Side-chain edits in a minibinder directed at UmuD

The target was the DNA polymerase V subunit UmuD from Gallibacterium.

Target sequence: MQLQVDTLQNAEQKYSYLPLPLYDDNPQKEYFNKQSNVHYRMDLNLYCIKKPHETFFLRVMNENLAAWGIDVGDMLIIEKTISVHLGDLVVIEKEQDLQLYEFFAEQNGELVFFSLDSRYPNITVKQLTDLNLQGVVVSTIHRLQKRRAA

Starting binder sequence: SYADMVEFAERVFRSGDLDQAIEVLERLIVKLDRAIAAGAGDEEELRETRHDARKLLEQVRERRAQ

Co-folded model of the target and the binder:
């Protein structure tokens, strides 16, 4: 057995970090990895991100999402390839900017998206492919320290 | 763009779809109430838009009742 491997500086810290403990009162909803002999409690990435290669983040910069429980400074988790349903918050690329809309209504075969930024008008289209849709907001990350909920 | 959504509801109302106009306006007013309570955006503008939405909703309900 060779012991010289200790010089690695962990360098890279190739990371190797295990899921963190989760405390809840639902014993039937245990989080396990796929290997039978390892008990994971909580892995935030697995919990929040179903499709890592189809997921990106966006920081909230406006106050209009407060009715959704989303504050300025929160981080949004967006999935690129998920279906879009009424009431969803979506990210649309328009004029080289990422803009947030709610899929607000469907009327007479038209889809209506509510702009939550007063600088931009609402959008009405006949089909989703008329939009440069970047994804649907599936989760938020709200940090209590270093910010105050209004 | 809350004002744009009131305008959308007015177009739905004028198209004769009274039930959808009511549904849209009711949802819009809930969002306006929440935005005002949260202090989001320009409160004076939000309250004015909510007033407009409420007035339009009353008109649509009266028309449906006829």
């Amino acid at each position: 057995m060779q012991l010289q491997v200790d010089t690695l500086q962990n360098a890279e810290q190739k990371y190797s970090y295990l899921p963190l403990p989760l405390y809840d009162d639902n014993p039937q909803k245990e989080y396990f990895n796929k290997q039978s002999n390892v008990h994971y409690r909580m892995d935030l990435n697995l919990y929040c991100i179903k499709k890592p290669h189809e997921t990106f983040f966006l920081r909230v910069m406006n106050e209009n999402l407060a009715a959704w429980g989303i504050d300025v400074g929160d981080m949004l988790i967006i999935e690129k390839t998920i279906s879009v349903h009424l009431g969803d918050l979506v990210v649309i690329e328009k004029e080289q900017d990422l803009q947030l809309y709610e899929f607000f209504a469907e009327q007479n075969g038209e889809l209506v998206f509510f702009s939550l930024d007063s600088r931009y008008p609402n959008i009405t289209v006949k089909q989703l492919t008329d939009l440069n849709l970047q994804g649907v907001v599936v989760s938020t990350i709200h940090r209590l320290q270093k910010r105050r909920a209004a | 763009s809350y004002a744009d959504m009131v305008e959308f509801a007015e177009r739905v109302f004028r198209s004769g779809d009274l039930d959808q106009a009511i549904e849209v306006l009711e949802r819009l007013i809930v969002k306006l109430d929440r935005a005002i309570a949260a202090g989001a955006g320009d409160e004076e503008e939000l309250r004015e838009t909510r007033h407009d939405a409420r007035k339009l909703l009353e008109q649509v309900r009266e028309r449906r009742a006829q």

All structures and binding effects described here were predicted by computation, and none was measured experimentally.

In trial 1, Phe8Leu + Arg27Leu + Lys31Glu + Arg34Leu was predicted to destabilize the complex severely, leaving the starting design as the incumbent. Binder Phe8 had rested against target Ala105 and Val112, and binder Arg34 against target Ala67. Binder Arg27 had hydrogen-bonded to the backbone of target Phe104, while binder Lys31 had formed a salt bridge with target Glu102. The variant could not be placed reliably. Leucine cannot supply that hydrogen bond and glutamate would repel Glu102, so both edits probably contributed.

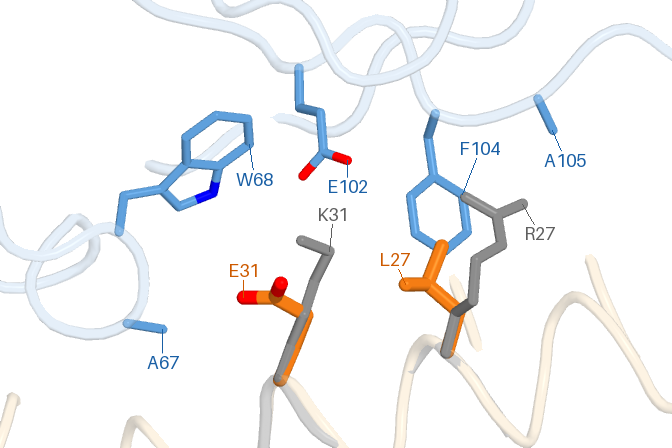
Arg27Leu and Lys31Glu laid onto the earlier pose near target Glu102 and Phe104, with old side chains in gray, new ones in orange and target residues in blue. Only one of the repeated predictions is pictured each time, with dashes for its possible hydrogen bonds; the text follows the consensus of the predictions, so the two can differ.

In trial 2, Ala9Met + Ser15Asn + Val24Ala raised predicted affinity, and the variant became the incumbent. Met9, in the binder's first helix, reached target Phe104, whereas alanine had made no lasting contact. Ala24, in the second helix, still met the same ring, and binder Leu28 joined them. Asn15, in a binder loop, had no stable partner. A longer side chain on one helix and a shorter one on the other may have fitted the ring better, although neither edit was tested alone.

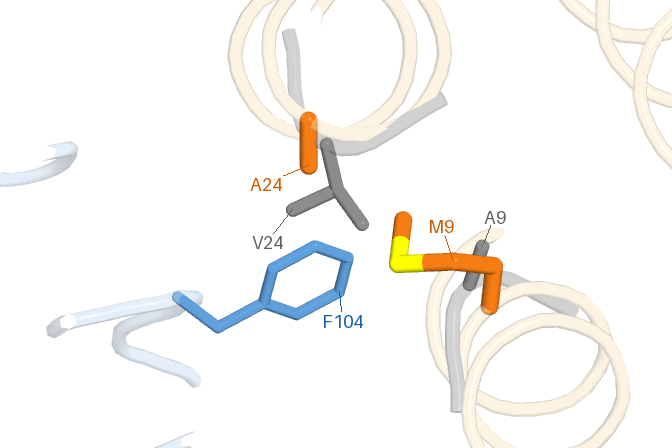
Val24Ala and Ala9Met around target Phe104, with the old binder laid onto the new pose.

Trial 3 introduced Val12Ile + Arg27Glu + Lys31Gly + Arg34Gly, and computed binding went down sharply. In the incumbent, binder Arg27 and Lys31 both paired with target Glu102, and Lys31 also lay against target Ala67 and Trp68. No dependable arrangement emerged for the variant. The likely causes were the loss of both salt bridges, a new negative charge near Glu102 and two glycines that could loosen the second helix.

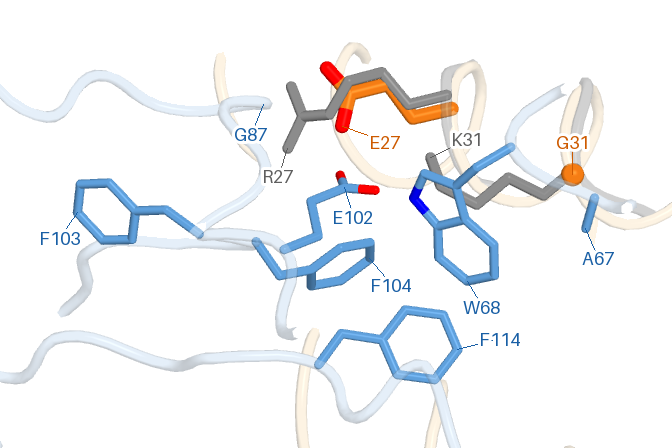
Arg27Glu and Lys31Gly laid onto the earlier pose near target Ala67, Trp68, Glu102 and Phe104.

With Gln20Lys + Ala24Val + Arg34Lys in trial 4, the modelled interaction got much weaker. Binder Gln20 had contacted target Leu86, Ala105 and Glu106 and hydrogen-bonded to the Glu106 backbone. The variant's position was too uncertain to assign contacts. Lysine may have been a poor substitute for that amide, and valine, tolerated at position 24 in the starting design, may have been crowded once binder Met9 was present.

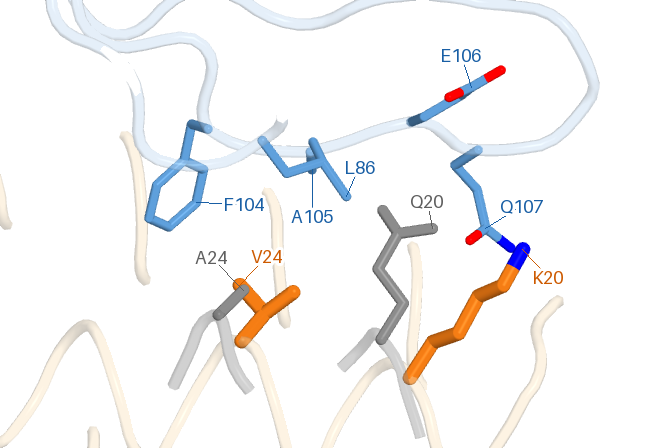
Gln20Lys and Ala24Val beside target Leu86, Phe104, Ala105 and Glu106.

Trial 5, Asp17Glu + Gln20Glu + Lys31Ile + Ala38Ser, was predicted to impair binding. Binder Glu20 lost the backbone hydrogen bond and only grazed target Glu106 and Gln107. Binder Ile31 could not pair with target Glu102 and made only faint contacts. These losses seemed the likelier causes, since binder positions 17 and 38 had been marginal to the interface.

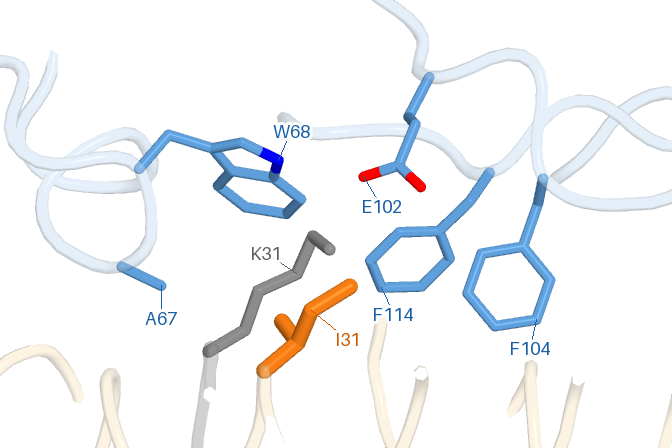
Lys31Ile near target Ala67, Trp68, Glu102 and Phe104.

For Met5Gln + Lys31Arg + Asp52Val in trial 6, predicted affinity was lower. Binder Gln5 kept the methionine's contacts with target Phe104 and Phe114, binder Arg31 kept the lysine's packing and salt bridge, and position 52 stayed out of the interface. Contacts at the edited positions therefore did not explain the decline. Elsewhere, binder Tyr2 and Leu28 lost contact with target Phe114 and Phe104, respectively, though binder Phe13 gained contacts.

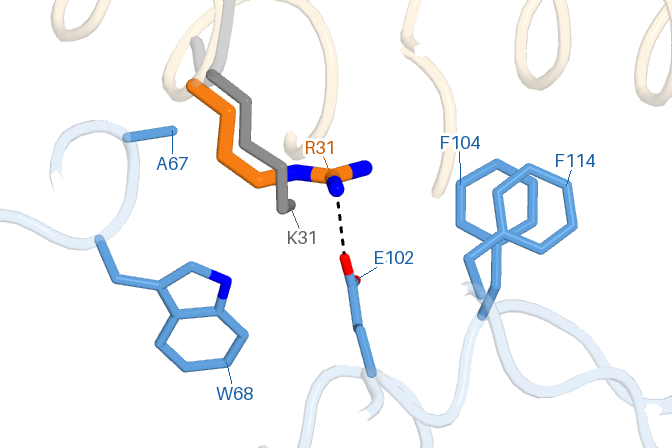
Lys31Arg near target Ala67, Trp68, Glu102 and Phe104.

Trial 7 combined Ser1Tyr + Phe8Leu + Arg27Ala + Arg34Leu and was predicted to destabilize the complex greatly. No bound geometry could be trusted. Alanine at binder position 27 could provide neither the salt bridge to target Glu102 nor the hydrogen bond to target Phe104. This was a plausible cause, but shrinking binder Phe8, which had covered target Phe104, Ala105 and Val112, could also have mattered.

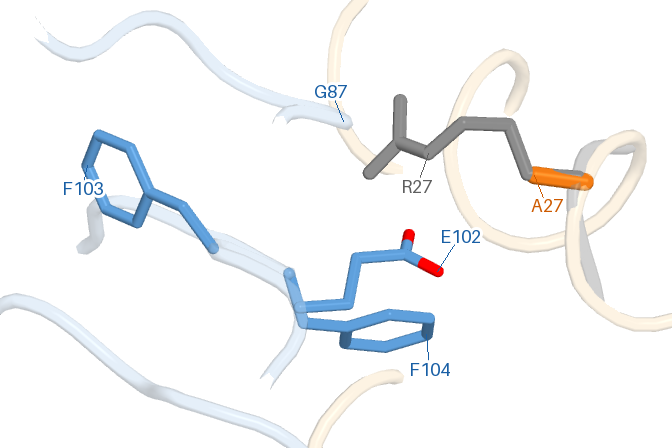
Arg27Ala laid onto the earlier pose near target Gly87, Glu102 and Phe104.

After Leu28Ile + Lys31Leu + Arg34Glu in trial 8, computed binding fell steeply. Binder Leu28 had met target Phe104, and binder Lys31 and Arg34 had both met target Ala67, but the variant found no well-defined position. Removing two positive charges and adding a negative one probably made the second helix less suited to the surface around target Glu102.

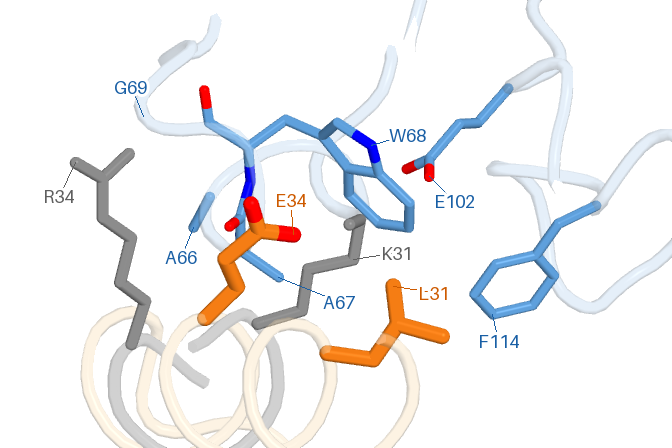
Lys31Leu and Arg34Glu laid onto the earlier pose near target Ala67, Trp68 and Glu102.

In trial 9, Ser1Asp + Met9Trp + Ala24Phe + Leu28Asp gave far lower predicted affinity. Binder Met9, Ala24 and Leu28 had all gathered around target Phe104. The new contacts could not be established, but two bulky rings probably overfilled this space, and aspartate would have put a charge against a nonpolar surface.

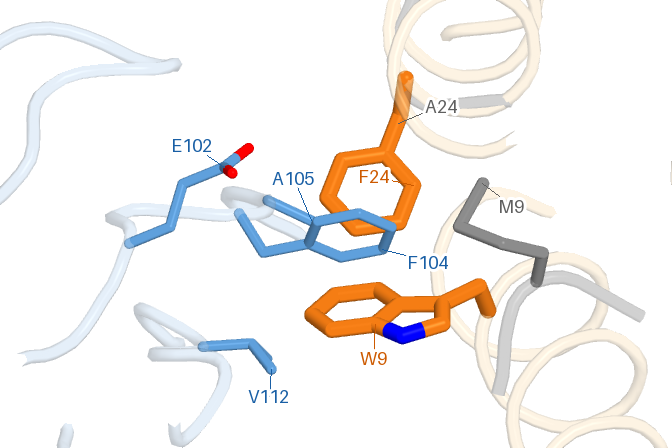
Ala24Phe and Met9Trp laid onto the earlier pose near target Phe104, Ala105 and Val112.

Trial 10, Tyr2Leu + Asn15His + Lys31Tyr, was predicted to impair binding severely. Binder Tyr2 had touched target Phe114, while binder Asn15 had no consistent partner. The variant's placement was unresolved. Tyrosine at position 31 removed a charge that paired with target Glu102, and its rigid ring may have fitted poorly beside target Ala67 and Trp68.

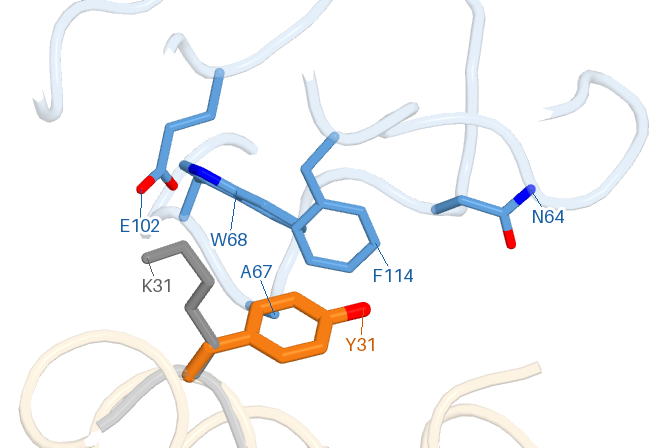
Lys31Tyr laid onto the earlier pose near target Ala67, Trp68 and Glu102.

With Tyr2Gly + Lys31Asn + Ala38Val in trial 11, the modelled interaction got weaker. Binder Gly2 lost the contact with target Phe114. Binder Asn31 still met target Ala67 but no longer engaged Trp68 or Glu102, and the binder shifted on the target. A short, neutral side chain apparently could not replace lysine, although the missing tyrosine ring may have shared the cost.

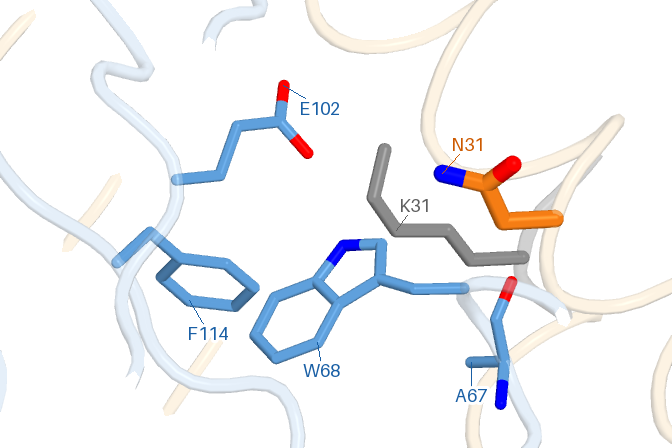
Lys31Asn near target Ala67, Trp68, Glu102 and Phe114.

Trial 12 tested Asn15Ser + Gln20Tyr + Arg27Asp, and computed binding went down. Binder Tyr20 stayed against target Ala105 and hydrogen-bonded to the target backbone at Phe104 instead of Glu106. Binder Asp27 lost the arginine's contacts and placed a negative charge close to target Glu102. That switch from attraction to repulsion probably outweighed any benefit from new hydrogen bonds.

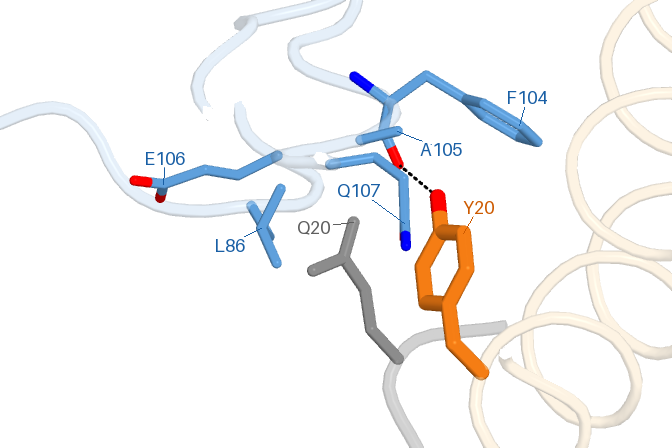
Gln20Tyr beside target Leu86, Phe104, Ala105 and Glu106.

In trial 13, Asn15Glu + Lys31Met + Arg34Asn was predicted to destabilize the complex. Binder Asn34 kept contact with target Ala67 and added a hydrogen bond to its backbone. Binder Met31 lay against target Ala67 and Phe114 but lacked the salt bridge and the contact with target Trp68. Because methionine approaches lysine in length and flexibility, the result suggested that charge mattered at this position.

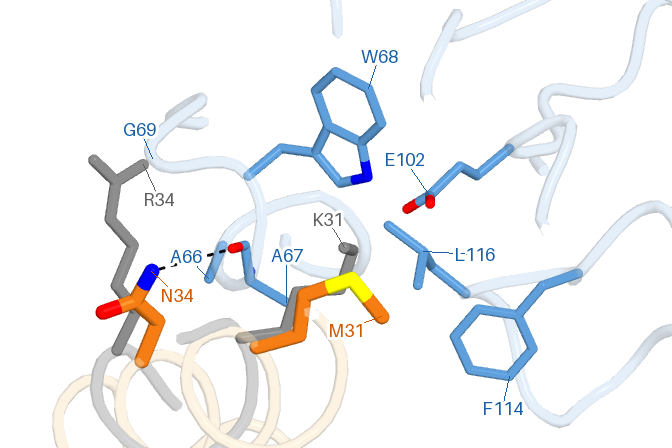
Lys31Met and Arg34Asn near target Ala67, Trp68, Glu102 and Phe114.

Trial 14, Met5Gln + Phe13Leu + Lys31Arg + Thr49Phe, was predicted to improve binding and supplied the new incumbent. Phe49, in the binder's third helix, reached target Phe114, which threonine had not engaged. Binder Leu13 lightly brushed target Phe104 and Gln107, and binder Arg31 preserved the salt bridge. The binder shifted, gaining a backbone hydrogen bond between its Asp17 and target Gln107, while its Gln5 and Phe8 left target Phe104. Met5Gln and Lys31Arg had also appeared in trial 6, so the difference pointed toward Phe13Leu, Thr49Phe or the combination, without isolating any edit.

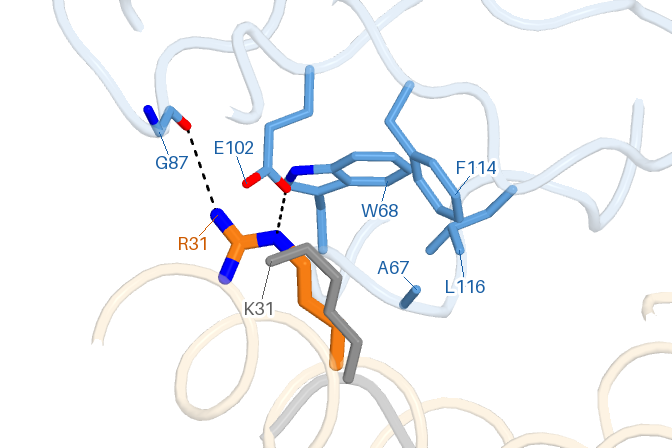
Lys31Arg near target Ala67, Trp68, Glu102 and Phe114.

In trial 15, Gln5Asn + Asp17Ala + Ala35Leu left predicted affinity essentially unchanged, and the incumbent was kept. Binder Leu35 extended the contact at target Ala67 to Asn64 and Ala66, and binder Asn5 traded contact with target Phe114 for a hydrogen bond to target Asn122. However, binder position 17 lost its hydrogen bond, and binder Phe49 left target Phe114. The gains and losses may have cancelled.

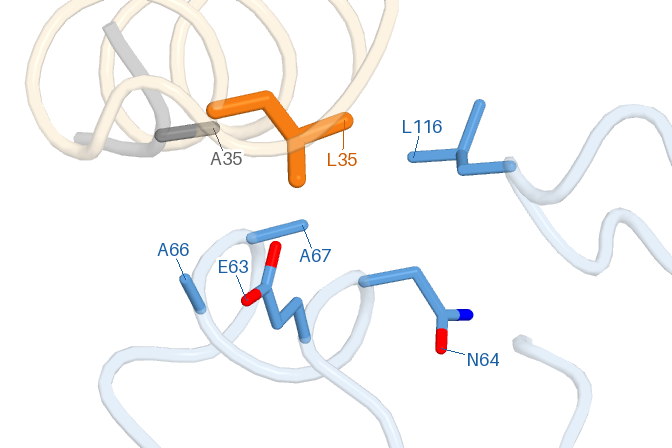
Ala35Leu beside target Asn64, Ala66 and Ala67.

Trial 16 introduced Ala21Ser + Leu28Ser + Arg34Tyr, and predicted affinity was lower. Binder Leu28 had rested on target Phe114 in the incumbent, whereas serine only skimmed target Phe104. The hydrogen bond from binder Asp17 also disappeared. Binder Tyr34 settled against target Gly69, but this apparently did not make up for the losses.

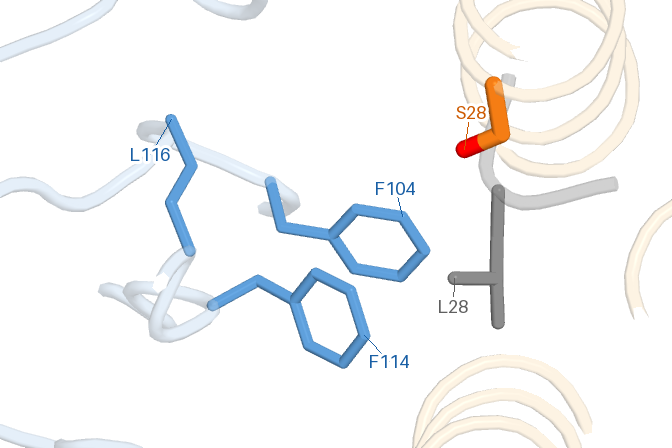
Leu28Ser near target Phe104, Phe114 and Leu116.

With Asp4Ser + Val60Phe + Arg64Ala in trial 17, the modelled interaction got stronger, and the variant became the incumbent. None of these binder positions had a lasting target contact before or after, so direct contacts did not explain the gain. The effect may have been indirect: binder Gln5 exchanged its contact with target Phe114 for a hydrogen bond to target Asn122, and binder Gln20 gained contact with target Gln107.

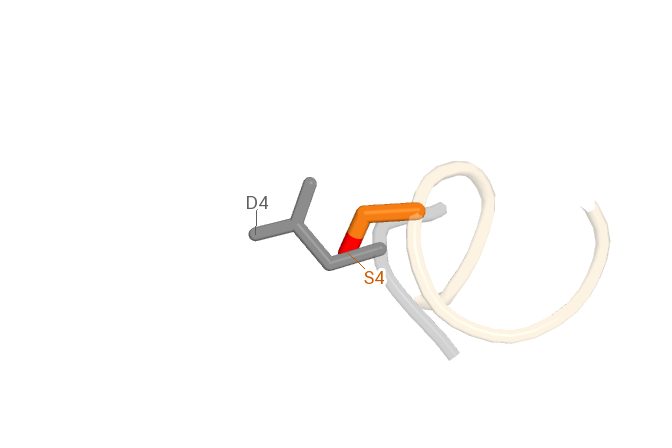
Asp4Ser, with no target residue close enough to be drawn.

The trial 17 variant was the best design overall, with far higher predicted affinity than the start and a confidently modelled interface. It carried the edits of trials 2, 14 and 17.

Final binder sequence: SYASQVEFMERVLRNGDLDQAIEALERLIVRLDRAIAAGAGDEEELREFRHDARKLLEQFRERAAQ

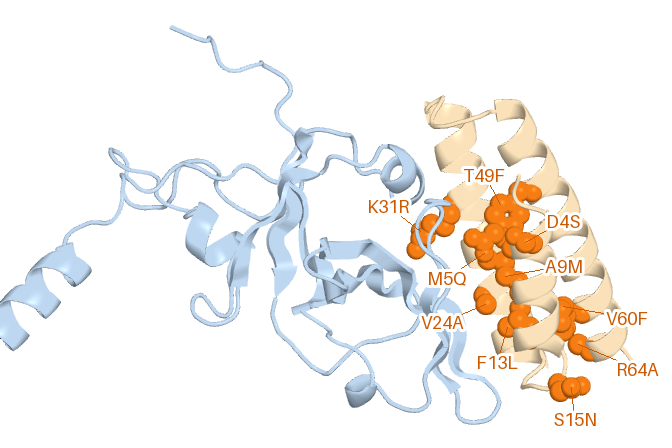
The whole final complex, with the target in pale blue, the binder in pale orange and side chains that differ from the start as orange spheres.

Taken together, the predictions favored long, positively charged side chains at binder positions 27 and 31, both paired with target Glu102. Arg27 also hydrogen-bonded to the target backbone at Phe104, and either lysine or arginine at 31 could lie along target Ala67 and Trp68. They also favored glutamine at position 20, bonded to the backbone of target Glu106. In the best model, nonpolar binder side chains covered the target's two phenylalanine rings: Met9, Leu13 and the small Ala24 at Phe104, and Met9, Leu28 and Phe49 at Phe114. Binder Phe8 and Val12 extended this cover to target Val112.

The predictions disfavored acidic or neutral residues at positions 27 and 31, polar or charged residues at 28, and bulky rings placed at 9 and 24 together. Because every trial combined several edits, these preferences remained inferences from groups of changes.